# Reading an antibody interface with a copper-binding protein, swap by swap

The target was a copper-binding protein from Pseudomonadota, or possibly one domain of it: MYEPNEVLQTLTGRGHVSAEGCETVRVRYRVVIERRQGILVAHGTLIGSHAGLRPIWLEPDSVLRLKTGRRVDIALTDLVGDTAEFESTGVLAGF

The starting binder was an antibody Fv, a pair of heavy-chain and light-chain variable domains: VH: QVQLVQSGAEVKKPGSSVKVSCKASGGTFSDYTIHWVRQAPGQGLEWIGRILLRADLINYNQKFKGRATITADKSTSTAYMELSSLRSEDTAVYYCARQVVEGDESTTYWGQGTLVTVSS VL: QIQLTQSPSSLSASVGDRVTITCSASSSSDYFYWYQQKPGKAPKAWIYYTSNLQSGVPSRFSGSGSGTDYTLTISSLQPEDFATYYCQQRDGYTATFGGGTKVEIK

Co-folded model of the target and the binder:
Amino acid sequence: MYEPNEVLQTLTGRGHVSAEGCETVRVRYRVVIERRQGILVAHGTLIGSHAGLRPIWLEPDSVLRLKTGRRVDIALTDLVGDTAEFESTGVLAGF
Amino acid sequence: QVQLVQSGAEVKKPGSSVKVSCKASGGTFSDYTIHWVRQAPGQGLEWIGRILLRADLINYNQKFKGRATITADKSTSTAYMELSSLRSEDTAVYYCARQVVEGDESTTYWGQGTLVTVSS
Amino acid sequence: QIQLTQSPSSLSASVGDRVTITCSASSSSDYFYWYQQKPGKAPKAWIYYTSNLQSGVPSRFSGSGSGTDYTLTISSLQPEDFATYYCQQRDGYTATFGGGTKVEIK
């Protein structure tokens, strides 16, 4: 039996993405916060330089910092040109 | 070149399990997502789930959660999809598909398909 | 889960006709993908990120859309275009296919 995903928020802005051993990259983000089967998740896109994003994309874990300073643990899943897709990996607190 | 070679066709009885393999060549195995998709005779494509080893991401279509198990073995560059408690409705061609990025192009390479027939 | 309504489920058309296939999603997405499948063969990637043609796809194909409504258009149908076309939406977590559109020769 299917339940629809519940979109709670869509956030846009400028922020930063980082991963261990990588230089921090300035990005423009679109973050969709949803509830899926009772679990709070985030996904979306980041736009930044390909050269900066590629090393982060290769790491299993990274962090997106929103313009508000809030942090989201993520993994980059796809990188095409200057655009990366991402999914949240940790617990989303305060959403 | 990216190639996906799947295990051969299987005939199964209701209530049993099947495990389909998908060996990938070309490109870095763990860096790209491998999807599992099925197609019942005369029907459309149905997404089962995916695995991305680099990020430890495994996700399932809710319809199959509890019955489908997706795994992978990096040392052999092989992904697996196991479907348990088989029913006649599970008769389908099962595909693996690998989403790969080459330059500015995102593309998807598909395996040849594995026919699984569930009958008494 | 995302729900995709693809229409029509089938259509008959003549060589040279303009063909339009639509997908409507239950939720907004940044990008859609399109696949072509001929009988007895695995699907082929056709369009990625809504409007980008895969290498080798003829320019008579185009994709467009935003929000929840997306289209694939063939400006002048050719004999090799008779196939079933599927849309797909991804949300970075799961994926869903539309029901497919079979394009048949009239």

Numbering runs sequentially along each chain rather than following an antibody scheme. Antibody residues are labelled heavy-chain or light-chain, and the rest belong to the target.

The site lay mostly across the target's strands, with a helix contributing Trp57 and Leu58. It offered acids (Asp78, Glu85, Glu87), bases (Arg30, Arg36) and nonpolar side chains (Val41, Leu79, Val80). At the start, heavy-chain Arg50 formed a salt bridge with Glu87, light-chain Asp91 formed another with Arg36, and heavy-chain Gln99 hydrogen-bonded to Asp78.

All structures and binding effects here came from predictions, not measurements. Each mutant was built from and compared with the best design so far, called the reference.

## 1. Light-chain Tyr31→Phe

Per the model, light-chain Tyr31→Phe probably lowered affinity sharply. The tyrosine, in the CDR-L1 loop, had no steady target contact, yet removing its hydroxyl left the antibody without a reliable placement. The contacts did not explain the loss, and the starting design remained the reference.

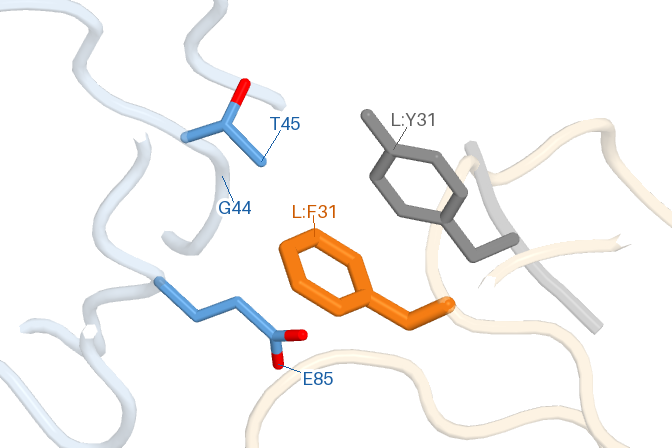
Light-chain Tyr31→Phe laid onto the reference pose, with the old side chain gray, the new one orange, and target Gly44, Thr45 and Glu85 blue. These views use one predicted model apiece and draw its polar contacts as dashes; a bond that most other predictions lack is treated as absent in the text.

## 2. Light-chain Arg90→Tyr and Thr94→Ser

The computed outcome for light-chain Arg90→Tyr with Thr94→Ser was strongly negative for binding. In CDR-L3, the arginine had lacked a consistent partner and the threonine had only grazed target Arg36. The mutant could not be positioned with confidence, and such sparse contacts gave no basis for blaming either swap.

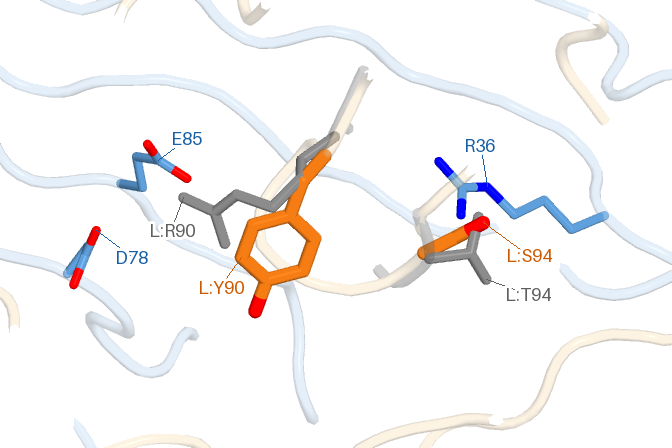
Light-chain Arg90→Tyr and Thr94→Ser on the reference pose, near target Arg36, Asp78 and Glu85.

## 3. Heavy-chain Tyr32→Phe and Arg50→His

Heavy-chain Tyr32→Phe and Arg50→His brought a large predicted loss in binding. The CDR-H1 tyrosine had rested against target Trp57, while the CDR-H2 arginine paired with Glu87. No dependable complex emerged. Histidine is shorter and mostly neutral, so a broken salt bridge was plausible, though the swaps were not tested separately.

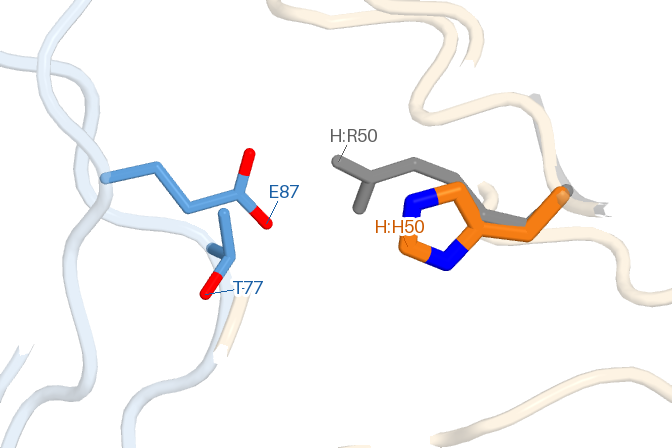
Heavy-chain Arg50→His on the reference pose, beside target Thr77 and Glu87.

## 4. Light-chain Tyr31→Phe and Arg90→Lys

Light-chain Tyr31→Phe with Arg90→Lys was a predicted improvement and became the reference. Neither old residue had engaged the target steadily. Now the phenylalanine lay against Thr45, Asp78, Thr83, Ala84 and Glu85, and the lysine formed a salt bridge with Asp78.

Elsewhere, heavy-chain Ala55, Leu57 and Asn59 gained contacts with target Pro60, Thr89 and Glu87, respectively, while heavy-chain Tyr32, Leu52 and Val101 lost their packing against target Trp57, Thr77 and Val80.

The same phenylalanine had fared badly alone, so adding lysine made the difference, perhaps because its compact charged tip fitted beside Asp78 better than arginine's. Whether lysine would have sufficed alone went untested.

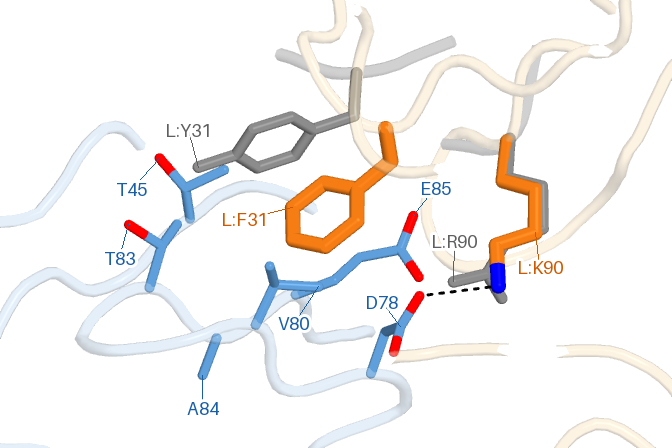
Light-chain Tyr31→Phe and Arg90→Lys, with the old binder laid onto the new pose, among target Thr45, Asp78, Thr83, Ala84 and Glu85.

## 5. Heavy-chain Asp104→Gly and light-chain Phe31→Asp

From what the model said, heavy-chain Asp104→Gly with light-chain Phe31→Asp likely diminished binding greatly. The original CDR-H3 aspartate had shared a backbone hydrogen bond with target Gly81, and the ring had sat against Asp78 and Glu85. The mutant found no convincing fit. Glycine may have loosened the loop, or those target acids may have repelled the new aspartate.

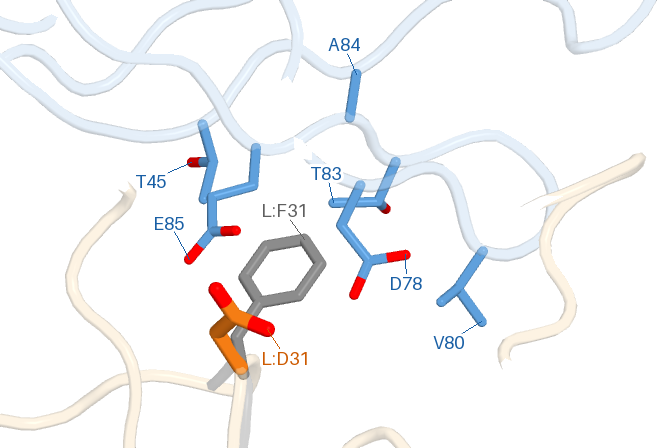
Light-chain Phe31→Asp on the reference pose, facing target Thr45, Asp78 and Glu85.

## 6. Light-chain Gly92→Tyr and Thr94→Asp

Per the model, light-chain Gly92→Tyr with Thr94→Asp probably cut affinity severely. The glycine's backbone had hydrogen-bonded to target Glu85, and the threonine had brushed Arg36. The new contacts were too uncertain to read. Glycine permits tight approaches and unusual backbone angles that tyrosine may have prevented, although the added acid could also have mattered.

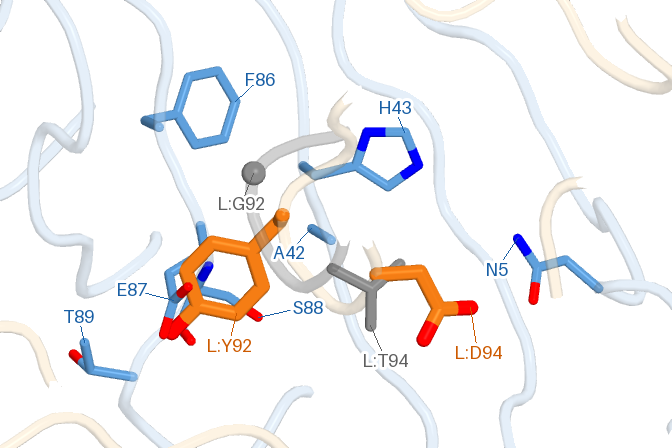
Light-chain Gly92→Tyr and Thr94→Asp on the reference pose, near target Asn5, Ala42, His43, Phe86 and Glu87.

## 7. Light-chain Phe31→Tyr and Thr94→Ser

Computed against the reference, light-chain Phe31→Tyr with Thr94→Ser was much worse for binding and gave no trustworthy pose. The restored hydroxyl may have been hard to accommodate where the ring met target Thr45 and Glu85. However, serine also replaced a residue in light contact with Arg36, so the cause stayed open.

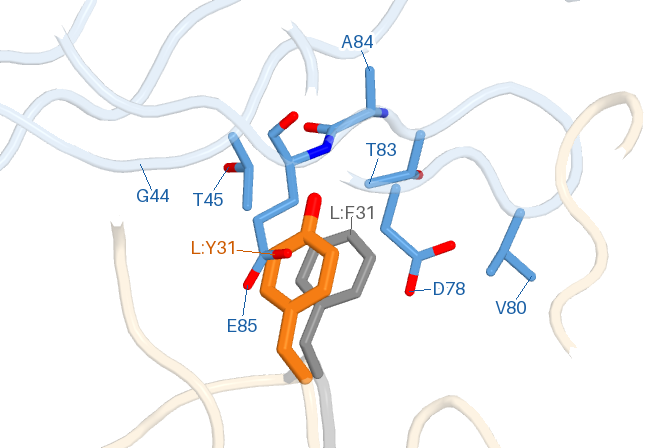
Light-chain Phe31→Tyr on the reference pose, against target Thr45, Asp78 and Glu85.

## 8. Light-chain Phe31→Tyr and Gly92→Arg

The predicted consequence of light-chain Phe31→Tyr with Gly92→Arg was a large loss in binding. Both old residues had touched target Glu85, one through its ring and the other through its backbone. The mutant's placement was unresolved. A second setback with tyrosine added suspicion of the hydroxyl, but crowding by arginine could equally have explained it.

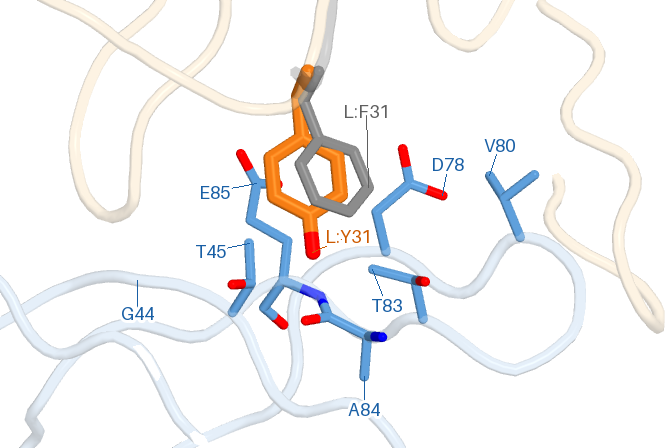
Light-chain Phe31→Tyr on the reference pose, with target Gly44, Thr45, Thr83 and Glu85.

## 9. Heavy-chain Gly103→His

Heavy-chain Gly103→His was a probable impairment in the model. The CDR-H3 glycine had just reached target His50. Histidine found no lasting partner, and neighboring heavy-chain Asp104 lost its backbone hydrogen bond with Gly81, suggesting that this particular side chain had nudged the loop out of position.

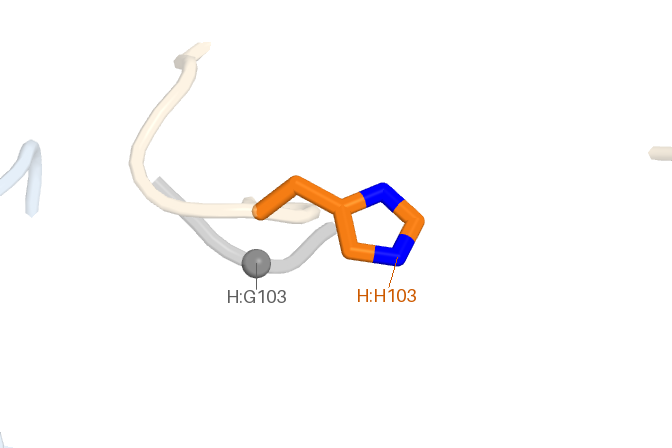
Heavy-chain Gly103→His, with no target residue close enough to be drawn.

## 10. Light-chain Lys90→Ile

The model indicated that light-chain Lys90→Ile likely weakened binding greatly. Lysine had supplied a salt bridge to target Asp78, and no reliable complex formed with its replacement. Branched, uncharged isoleucine cannot make that bridge and may have left the acid facing a greasy surface.

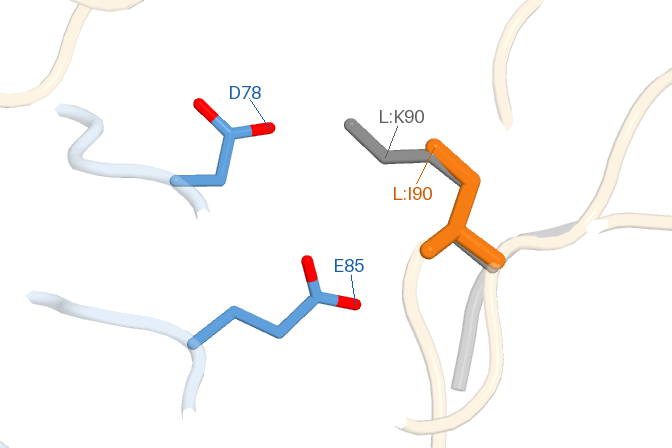
Light-chain Lys90→Ile on the reference pose, beside target Asp78 and Glu85.

## 11. Light-chain Tyr93→Phe

Per the model, light-chain Tyr93→Phe probably boosted affinity, and this mutant became the reference. Both rings nestled against target Arg36, Val41, Ala42, His43 and Glu87, but phenylalanine gave up the hydrogen bonds to Ser88. Those bonds may not have repaid the cost of stripping water from the hydroxyl.

Heavy-chain Gln62 also lost a hydrogen bond to the backbone of target Glu3, while light-chain Asp91 no longer sat close to Glu34, possibly easing repulsion between the acids.

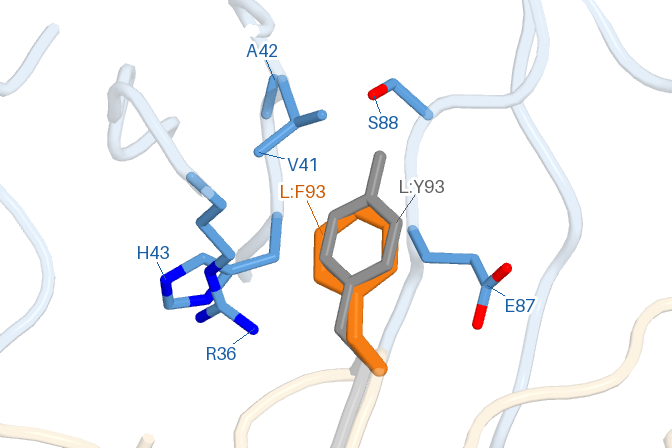
Light-chain Tyr93→Phe among target Arg36, Val41, Ala42, His43, Glu87 and Ser88.

## 12. Light-chain Ser28→Asp and Gly92→Asn

The computed result for light-chain Ser28→Asp with Gly92→Asn was strongly negative for binding. The CDR-L1 serine had skimmed target Arg30, and the glycine had bonded through its backbone to Glu85. As with the other replacements of this glycine, no clear pose emerged. That suggested little tolerance for a side chain, although each had come with a second swap.

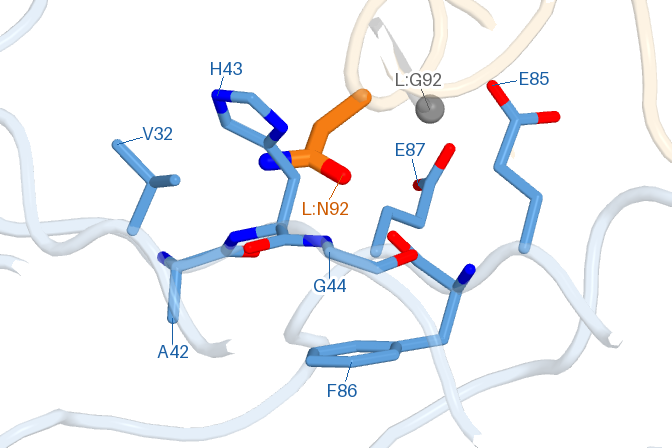
Light-chain Gly92→Asn on the reference pose, near target His43, Gly44, Glu85 and Phe86.

## 13. Heavy-chain Ala55→Met

Heavy-chain Ala55→Met produced a steep drop in predicted binding. The CDR-H2 alanine had tucked its methyl group against target Pro60, whereas the mutant could not be seated confidently. Methionine is also nonpolar, so its extra length seemed the likelier problem.

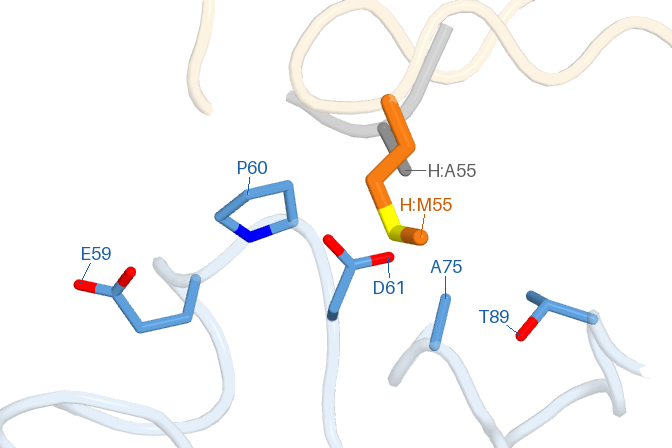
Heavy-chain Ala55→Met on the reference pose, near target Glu59, Pro60, Ala75 and Thr89.

## 14. Heavy-chain Gly103→Lys

Heavy-chain Gly103→Lys was a probable wash for modelled binding and was not kept. Like glycine, lysine only grazed target His50. Heavy-chain Asp104 lost its packing against Gly81 but retained the backbone hydrogen bond, which may explain why flexible lysine was tolerated better than histidine.

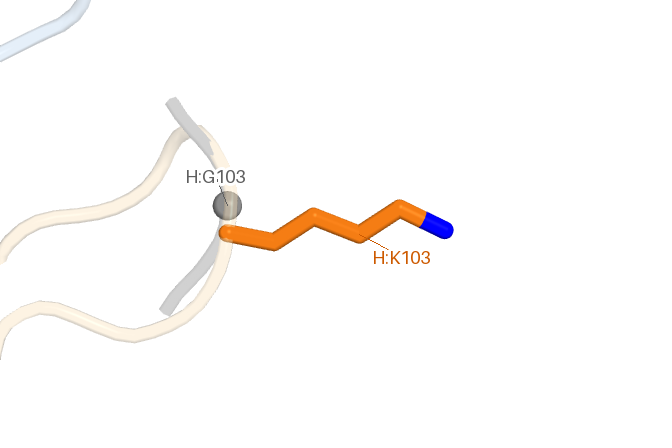
Heavy-chain Gly103→Lys, with no target residue near enough to appear.

## 15. Light-chain Lys90→Pro

By the model's account, light-chain Lys90→Pro likely diminished binding drastically. Lysine had paired with target Asp78 and leaned against Glu85; with proline, no credible arrangement appeared. Proline might have distorted the loop, but the missing positive charge offered an explanation that covered isoleucine too.

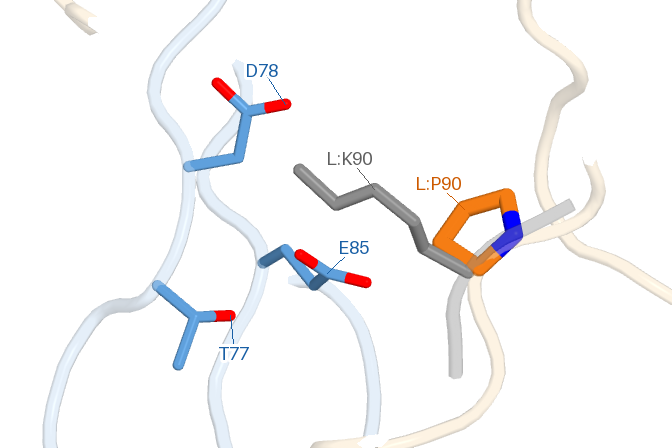
Light-chain Lys90→Pro on the reference pose, beside target Thr77, Asp78 and Glu85.

## 16. Heavy-chain Leu52→Asp and light-chain Tyr48→His

Per the model, heavy-chain Leu52→Asp with light-chain Tyr48→His probably lowered affinity by a wide margin. The CDR-H2 leucine had lightly touched target Ala75, Leu76 and Thr77, and the framework tyrosine had rested on Val80. The mutant's pose was uncertain. Burying a charge, shrinking the ring against Val80, or both could have been responsible.

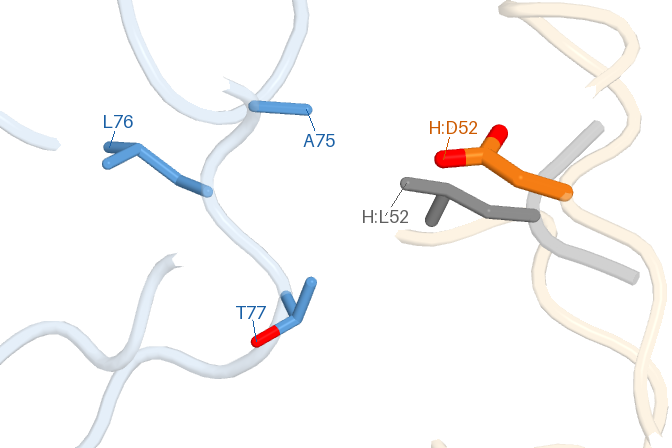
Heavy-chain Leu52→Asp on the reference pose, alongside target Ala75, Leu76 and Thr77.

## 17. Light-chain Phe31→His

Computed against the reference, light-chain Phe31→His was negative for binding. Histidine kept the contacts with target Thr45 and Glu85 but lost those with Asp78, Thr83 and Ala84. The smaller, more polar ring apparently covered this patch less well.

The heavy chain gained packing against target Thr77 and Val80 and lost some against Trp57. Hydrogen bonds from heavy-chain Gln99 to the Thr77 backbone and from heavy-chain Ser106 to Asp78 also disappeared.

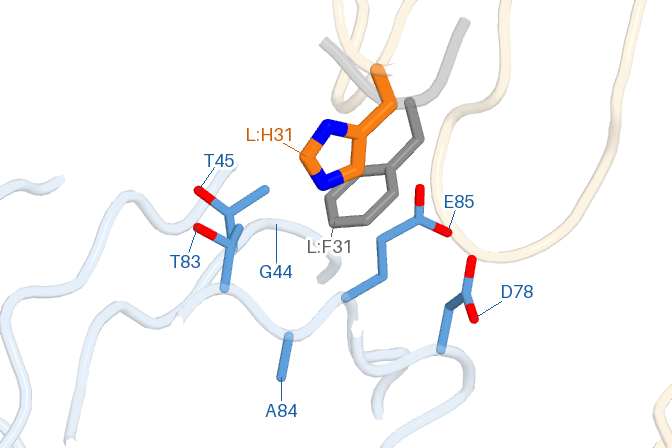
Light-chain Phe31→His among target Thr45, Asp78, Thr83, Ala84 and Glu85.

## 18. Heavy-chain Asp104→Tyr and light-chain Thr94→His

Heavy-chain Asp104→Tyr with light-chain Thr94→His made no appreciable difference to predicted binding, so the reference stood. Tyrosine preserved the backbone bond and packing with target Gly81 and added contact with His50. Histidine turned a faint touch on Arg36 into a hydrogen bond. Meanwhile, light-chain Lys90 lost its packing against Glu85, perhaps offsetting those additions.

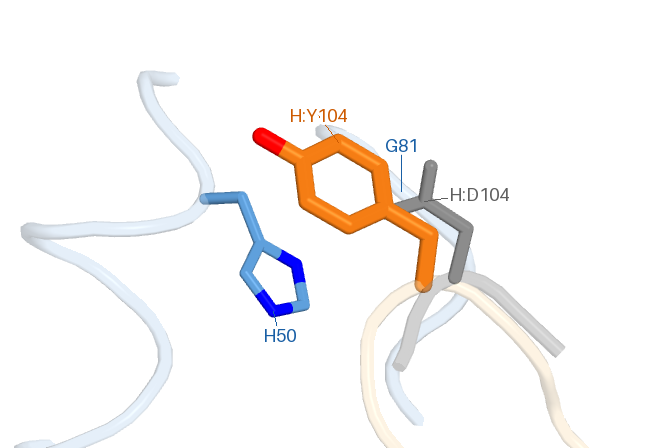
Heavy-chain Asp104→Tyr beside target His50 and Gly81.

## What this target wants from a binder

The best design overall was mutant 11, carrying light-chain Tyr31→Phe, Arg90→Lys and Tyr93→Phe. Its predicted binding was far better than the starting design's, with moderate confidence in the modelled interface.

Its sequence was: VH: QVQLVQSGAEVKKPGSSVKVSCKASGGTFSDYTIHWVRQAPGQGLEWIGRILLRADLINYNQKFKGRATITADKSTSTAYMELSSLRSEDTAVYYCARQVVEGDESTTYWGQGTLVTVSS VL: QIQLTQSPSSLSASVGDRVTITCSASSSSDFFYWYQQKPGKAPKAWIYYTSNLQSGVPSRFSGSGSGTDYTLTISSLQPEDFATYYCQQKDGFTATFGGGTKVEIK

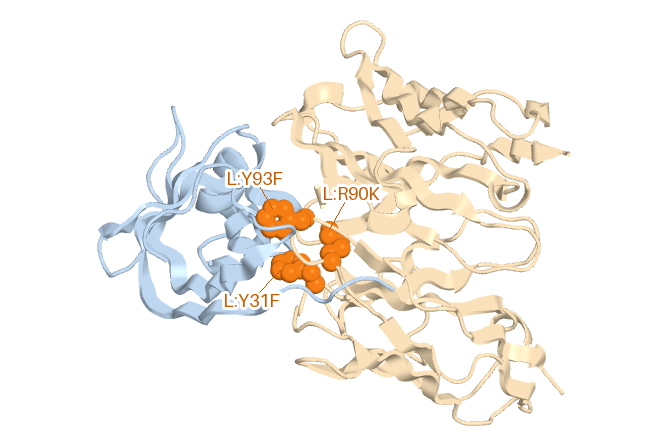
The whole final complex, with the target pale blue, the binder pale orange and side chains that differ from the start as orange spheres.

The predictions favored light-chain Lys90 against target Asp78, together with light-chain Phe31 over the patch around Thr45 and Glu85. Heavy-chain Gln99 and Ser106 and light-chain Tyr33 added hydrogen bonds to Asp78. At light-chain position 93, near target Val41 and His43, a plain aromatic ring was preferred to tyrosine.

Around that core, the favored design matched charges, with heavy-chain Arg50 on Glu87 and light-chain Asp91 on Arg36. It also set heavy-chain Arg54 against Trp57 and Leu58, and light-chain Tyr48 and Tyr49 against target Val80, though none of these was varied alone. Small residues appeared to suit heavy-chain position 55 and, less certainly, light-chain position 92.

The predictions argued against uncharged residues at light-chain position 90, bulk beside target Pro60, and histidine at heavy-chain position 103. Once light-chain Lys90 was present, they also disfavored every mutant with a more polar replacement for light-chain Phe31. Extra contacts from heavy-chain position 104 and light-chain position 94, tried together, brought no expected gain in affinity.